Minibinder design against a Bacteroidota DUF2493 domain-containing protein

The target was a DUF2493 domain-containing protein from Bacteroidota, possibly a single domain of it.

Target sequence: MKLAIIGSRNFTDYHFFQQSICKKFIIPYIGCIVSGGAKGTDTLAERFACVHEIPTMIFLPEWDVYGKRAGFIRNEKIIKYADEVIAFWDGKSRGTKSSIDLAKKECKPMYIIYFEEK

Starting binder sequence: MTNVERFVRAAGRALRSGEVSLTEGPFSERELDQIVALLRRVFGRGLSPRRLRRHIREFPENWSELVAAARAEARRLA

A model of the two together, with the target as the first chain:
């Protein structure tokens, strides 16, 4: 199963991250972690994949090709590639909301984990 | 339905039918075998039994809670 992990750039709590995933998913059933290579949630996803020996698929923005749309296009690729989605969202991040909306549009099973800043 | 919910429902049916017998932990080797067999039935035979046992042992409180939920599910089906 390919799991997309998306979320806010300001989310850094690895323990809460790991517990949230463990409560929703059977970790050995996760065959690939799909992430965007950004700070925050994406960095936690890479650490999680390393700790649990899960292969990663990282989609980086192609700024030179798509300019301002590169982030959105990268996020669309992530959502379409994944089988399921988990999002870590402060309820405010527009980038995370956009990816949540894409997952709904693509009818992907999705779980939203809310966190408080600070 | 989450991955965890898929397990809980399958384990609940297996508990109700008497196919498995599970405490809420610590898990014996036989109990680990039963949990691993259920996981492979639900999520596929391609899952490594060794990795599944390691995962259950790494998160023992989480797995105790999952078996408790499966036992509750078995009672609901009665």

Nothing here was measured in an experiment; all structures and effects on binding are computational predictions.

The first mutant, E58K+F59R, came out far behind the starting design in the prediction. Binder E58, in helix 3, had only grazed target H52, while F59, in the following loop, had rested against target Q18, C22, I27 and H52. The mutant could not be placed on the target with confidence. Trading a well-packed aromatic ring for a charged side chain was a plausible cause, but the two mutations were not separated.

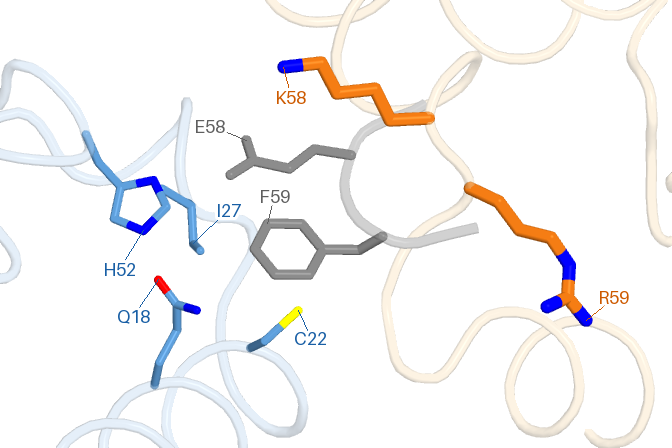
E58K+F59R laid onto the earlier design's pose near target Q18, C22, I27 and H52, with old side chains gray, new ones orange and target residues blue. Throughout, dashed lines are the polar contacts of just the one model drawn; the discussion ignores those that don't recur across predictions.

N3Y, in binder helix 1, was predicted to bind more weakly than the starting design. The asparagine had lain against target F25 and Y29 and hydrogen-bonded to E84. The tyrosine instead bonded to the backbone of target C22 and lay along K23 through I26, while binder V4 lost its contact with target K24. The larger ring may have displaced the start of the helix.

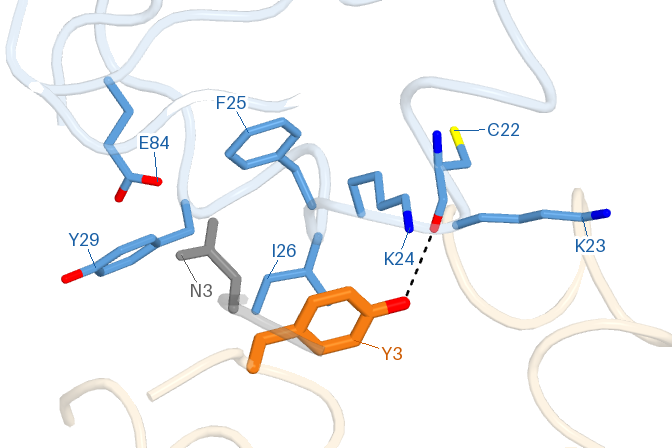
N3Y with target C22, K23, K24, F25, I26, Y29 and E84.

With M1L, the prediction was essentially unchanged. The binder's N-terminal methionine had just brushed target Y111, and the leucine made no lasting contact, so there was probably little to gain or lose.

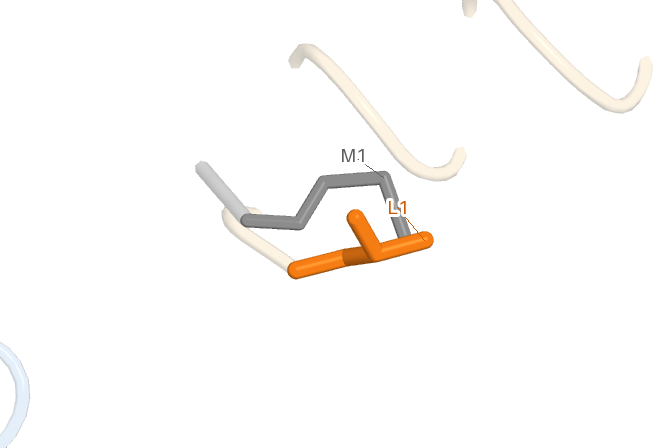
M1L, with no target residue close enough to be drawn.

L39R fell far behind in the prediction. The leucine, in binder helix 2, had sat against target I26, and with arginine there no reliable binding arrangement emerged. A charged group is costly to bury, which probably made it a poor partner for the isoleucine.

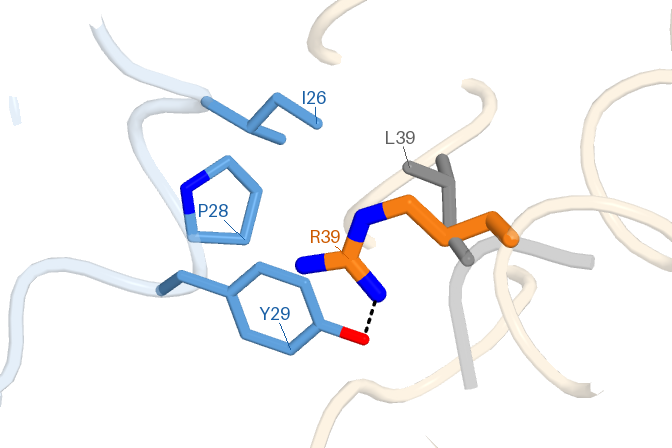
L39R with target I26, P28 and Y29.

E58P was predicted to bind much more weakly. Although the glutamate had hardly met target H52, the proline left the binder without a dependable position on the target. Proline lacks the amide hydrogen used in helical hydrogen bonding, so distortion of the end of helix 3 seemed likelier than the loss of a useful contact.

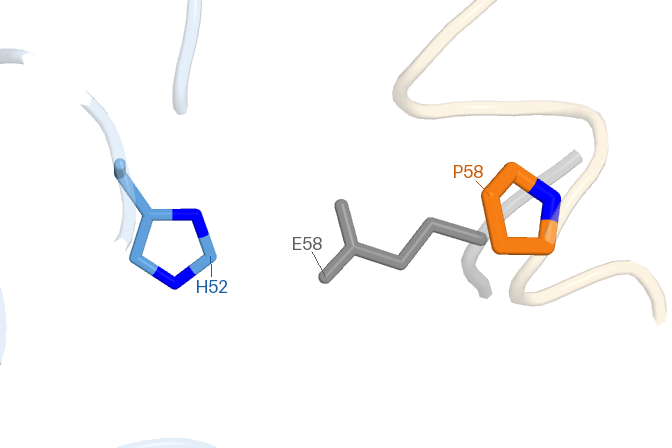
E58P laid onto the earlier design's pose, with target H52.

L39P also came out far behind in the prediction, and its placement was again uncertain. The mutation removed the leucine that met target I26 and put a helix-breaking residue into binder helix 2. Either effect could have contributed.

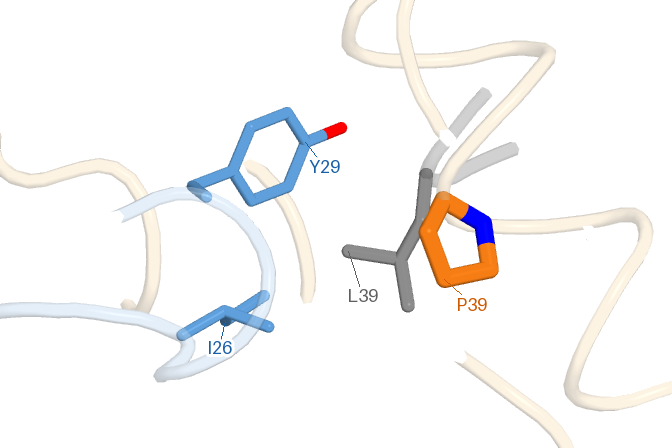
L39P with target I26 and Y29.

N3D was predicted to bind much more tightly and became the running best. The aspartate stayed against target F25 and Y29, gave up the asparagine's hydrogen bond to E84, and formed a main-chain hydrogen bond with the backbone of target K24. It also put a negative charge close to target E84, which would normally be unfavorable. The new backbone pairing may have seated the start of helix 1 well enough to outweigh that repulsion.

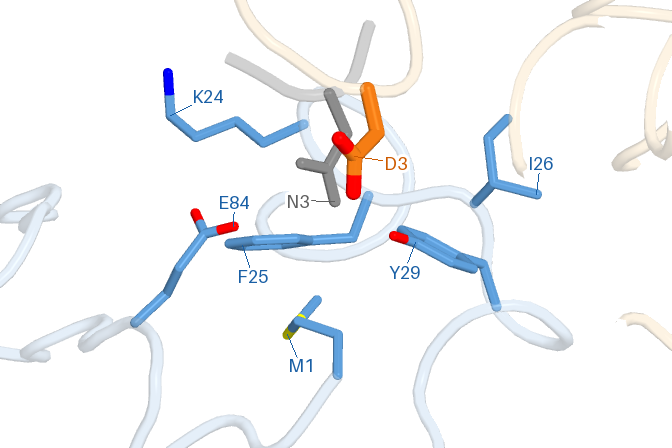
N3D with target M1, K24, F25, I26, Y29 and E84.

Adding N62H, in binder helix 4, brought the design out ahead in the prediction, and it was kept alongside N3D. In the running best, the asparagine had only skimmed target C22 and I27, whereas the histidine settled against C22. Elsewhere, binder R51 gained contact with target P28, and binder W63 and L66 left target I26. The ring probably covered the cysteine better than the small amide had, although the other shifts may also have mattered.

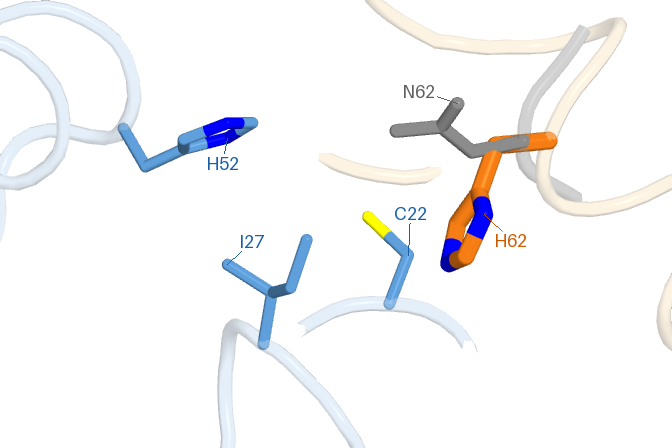
N62H with target C22, I27 and H52.

D3Q came out about level with the running best in the prediction and was not kept. The glutamine preserved the backbone pairing with target K24 and the contact with F25, and it exchanged Y29 for I26, hydrogen-bonding to that residue's backbone. Binder R51 moved from target P28 to the backbone of H52. Removing the charge beside target E84 brought no net benefit, which suggested that the K24 pairing mattered more than the charge at binder position 3.

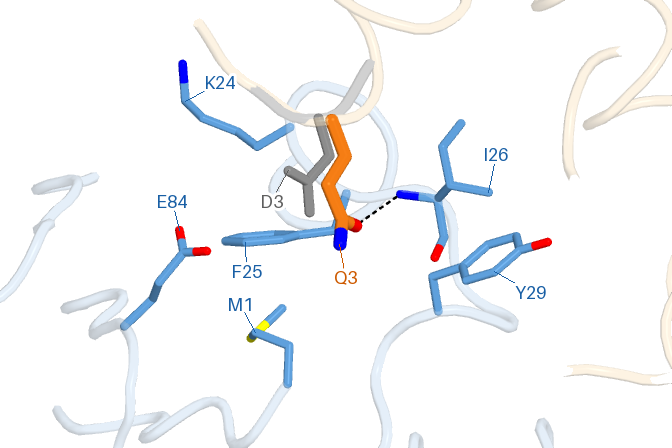
D3Q with target M1, K24, F25, I26, Y29 and E84.

For V4T, predicted binding was much weaker. The valine, in binder helix 1, had nestled against target K23, K24 and F25 and made its own backbone hydrogen bond with K24. Threonine kept that bond and added one to the backbone of K23, but lost F25. Binder F7 also left target I26, and binder R51 and H55 lost their hydrogen bonds to target P28 and H52. Since threonine and valine have similar shapes, the site appeared to need a nonpolar side chain.

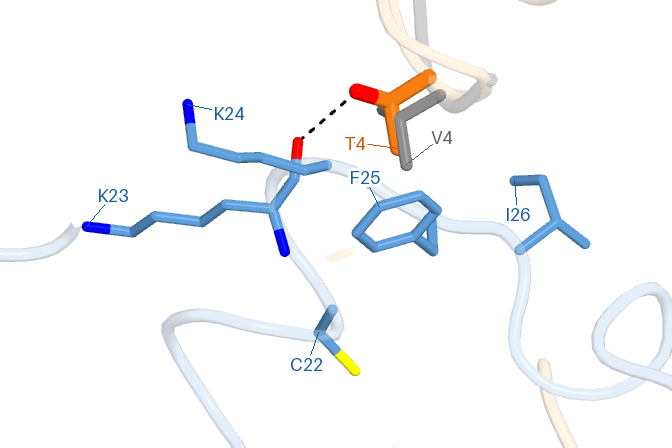
V4T with target C22, K23, K24, F25 and I26.

V4W+F43L finished far behind in the prediction. The tryptophan touched target K23 and K24 but lost F25 and the backbone bond, and the neighboring binder D3 came away from target K24, F25 and Y29. In binder helix 2, L43 still met target I26 and Y29, as the phenylalanine had. The lost contacts hinted that the bulky tryptophan had pried helix 1 loose, though a cost from F43L could not be excluded.

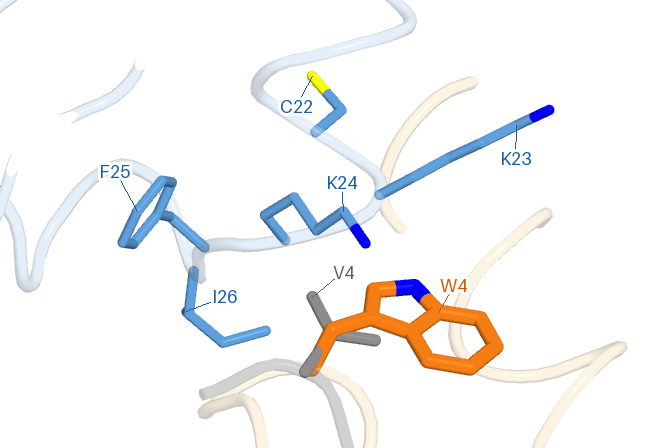
V4W, from the V4W+F43L mutant, with target C22, K23, K24, F25 and I26.

R51P, in binder helix 3, was predicted to bind more weakly. The arginine had lain against target P28 and hydrogen-bonded to the backbones of P28 and E53. Proline retained only a faint contact with P28. It has neither the reach nor the hydrogen-bond donors of arginine, which probably accounted for the loss.

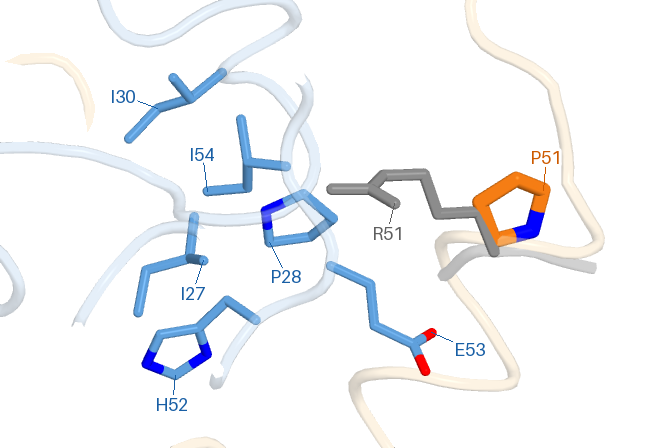
R51P with target I27, P28, I30, H52, E53 and I54.

The prediction put F59Y behind the running best. By this stage the binder's phenylalanine sat against target V51 and H52, and the tyrosine kept only H52. Binder H55 lost its hydrogen bond to target H52, and binder F7 left target I26 while W63 regained it. The added hydroxyl may have been hard to accommodate, nudging the ring off the valine.

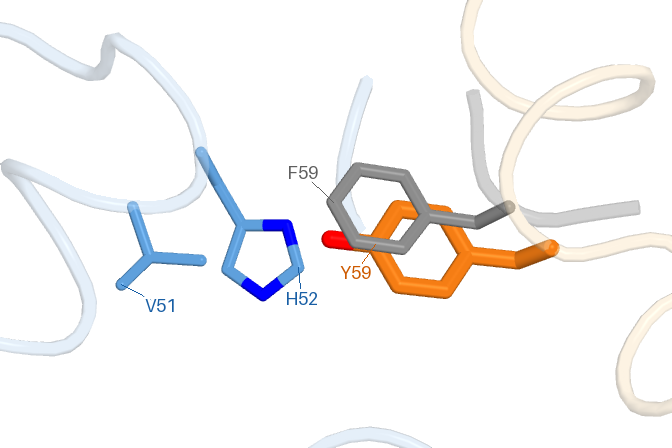
F59Y with target V51 and H52.

T2H+V4F was predicted to bind far more weakly. Binder T2, just before helix 1, had touched target K24 and Y111, whereas the histidine found no stable partner. F4 lay against target K24, F25 and I26, but neither it nor binder D3 kept a backbone bond with K24, and the binder shifted on the target. As in the tryptophan mutant, a large ring at position 4 coincided with loss of the backbone pairing, although T2H may have shared the responsibility.

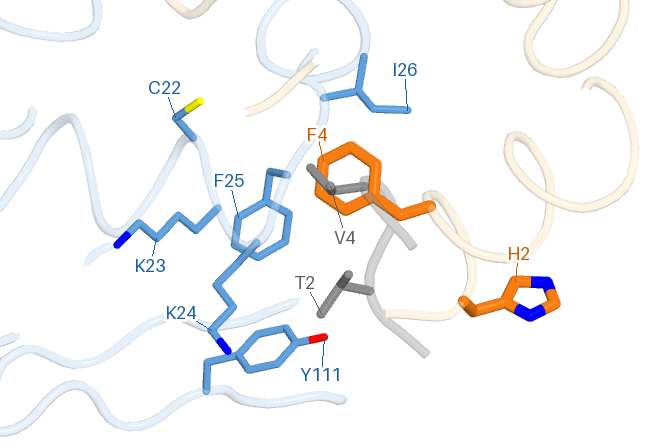
T2H+V4F with target C22, K23, K24, F25, I26 and Y111.

R51Q came out far behind in the prediction. The glutamine held no consistent contact with the target, so the arginine's packing against target P28 and its bonds to the P28 and E53 backbones were lost. Together with R51P, this suggested that the site needed arginine's long reach and guanidinium group. The contacts did not explain why glutamine fared worse than proline.

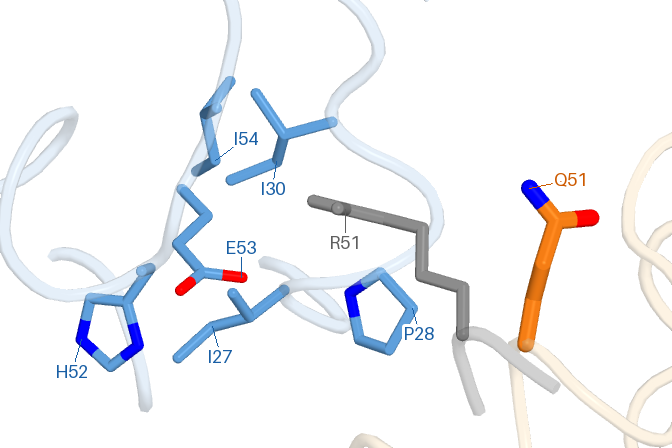
R51Q with target I27, P28, I30, H52, E53 and I54.

L52A+E58R, both in binder helix 3, was predicted to bind more tightly and became the running best, retaining N3D and N62H. The alanine still touched target P28, as the leucine had. Binder E58 had lacked a regular partner, but the arginine lay against target E53, formed a salt bridge with it and hydrogen-bonded to the backbone of target V51. Replacing a negative charge with a positive one near that glutamate was a plausible source of the gain, but neither mutation was tested alone.

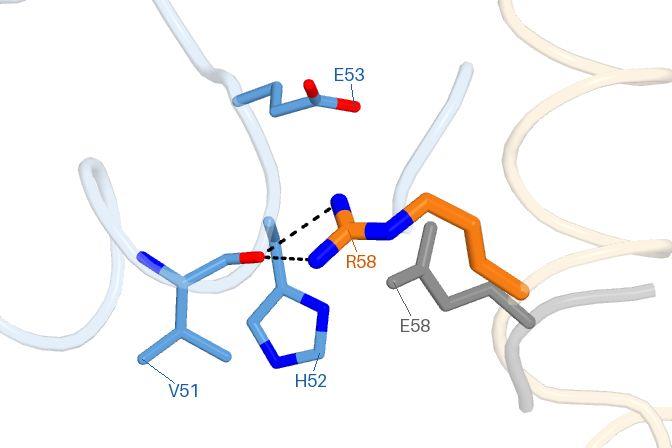
E58R, from the L52A+E58R mutant, with target V51, H52 and E53.

L39Y+H62W dropped far behind in the prediction. Binder L39 had by now only a marginal contact with target I26, whereas the tyrosine met I26, P28 and Y29 and hydrogen-bonded to the Y29 backbone. The tryptophan kept the histidine's contact with target C22 and added I26, which binder W63 also touched. These added contacts did not explain the outcome. Crowding around target I26 was possible, but the loss could not be assigned to either mutation.

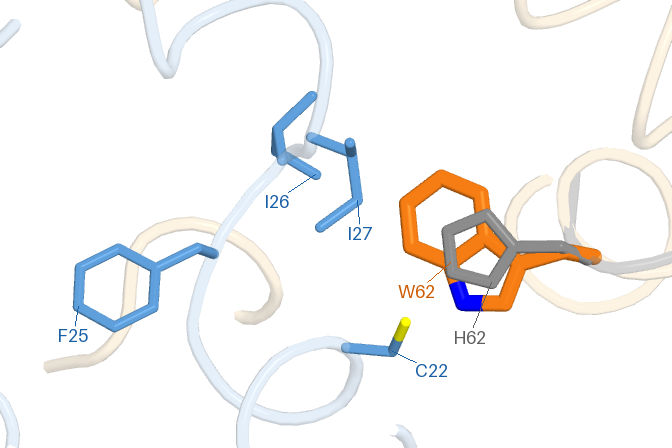
H62W, from the L39Y+H62W mutant, with target C22, F25, I26 and I27.

R54M made no appreciable difference to predicted binding and was not carried forward. The arginine, in binder helix 3, had lain against target E53 and formed a salt bridge with it, while the methionine scarcely reached it. Binder R58 also lost its packing against that glutamate. The R54 salt bridge therefore seemed dispensable, perhaps because R58 still supplied a positive charge nearby.

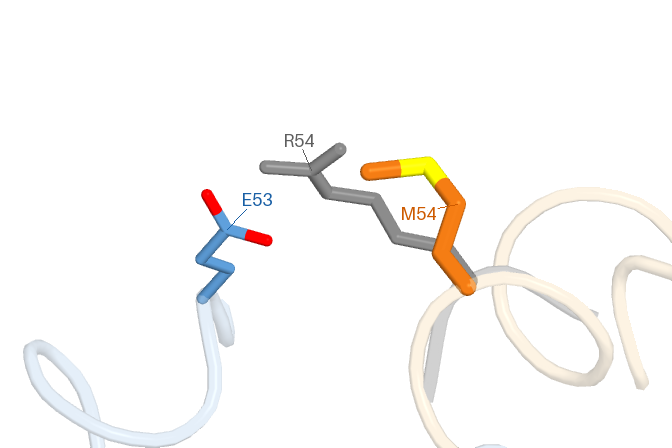
R54M with target E53.

D3E ended up roughly even with the running best in the prediction, so the aspartate stayed. The glutamate kept the backbone pairing with target K24, the contacts with F25 and Y29, and the negative charge near E84. It added a hydrogen bond to the backbone of target I26, without a clear benefit. Aspartate, glutamine and glutamate all supported the K24 pairing, which may be why they performed alike.

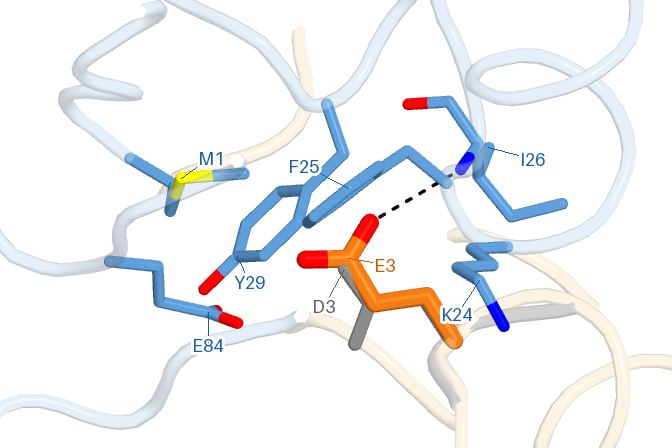
D3E with target M1, K24, F25, I26, Y29 and E84.

The best design overall carried N3D+L52A+E58R+N62H. It was predicted to bind much more tightly than the starting design, and its interface was modelled with confidence.

Final binder sequence: MTDVERFVRAAGRALRSGEVSLTEGPFSERELDQIVALLRRVFGRGLSPRRARRHIRRFPEHWSELVAAARAEARRLA

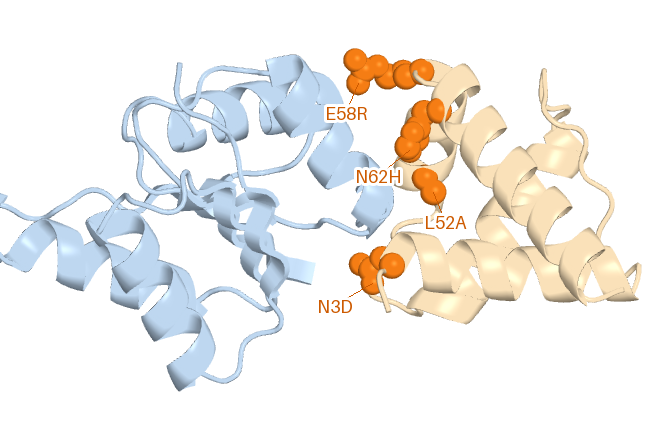
The whole final complex, with the target pale blue, the binder pale orange and the side chains that differ from the start as orange spheres.

The predictions favored a binder that paired its backbone with target K24 and covered the nonpolar stretch from target F25 to Y29. Aspartate, glutamate or glutamine suited binder position 3, and the compact, nonpolar valine suited position 4. Binder F7, F43, L47, A52, H55 and W63 supplied further packing across target I26 through Y29, although none was varied alone. Phenylalanine was preferred at binder position 59, against target V51 and H52, and histidine at position 62, against target C22.

Among the polar contacts, the predictions favored arginine at binder position 51, which in the final model bonded to the backbones of target P28 and I30. Arginine at position 58, facing target E53, was favored in combination with alanine at 52, while positions 1 and 54 tolerated the substitutions tried. The predictions argued against tyrosine at 3 or 59, threonine at 4, arginine at 39, glutamine at 51, and proline at 39, 51 or 58. Large aromatic residues at 4, 39 and 62 also fared poorly, though they were tested only in double mutants.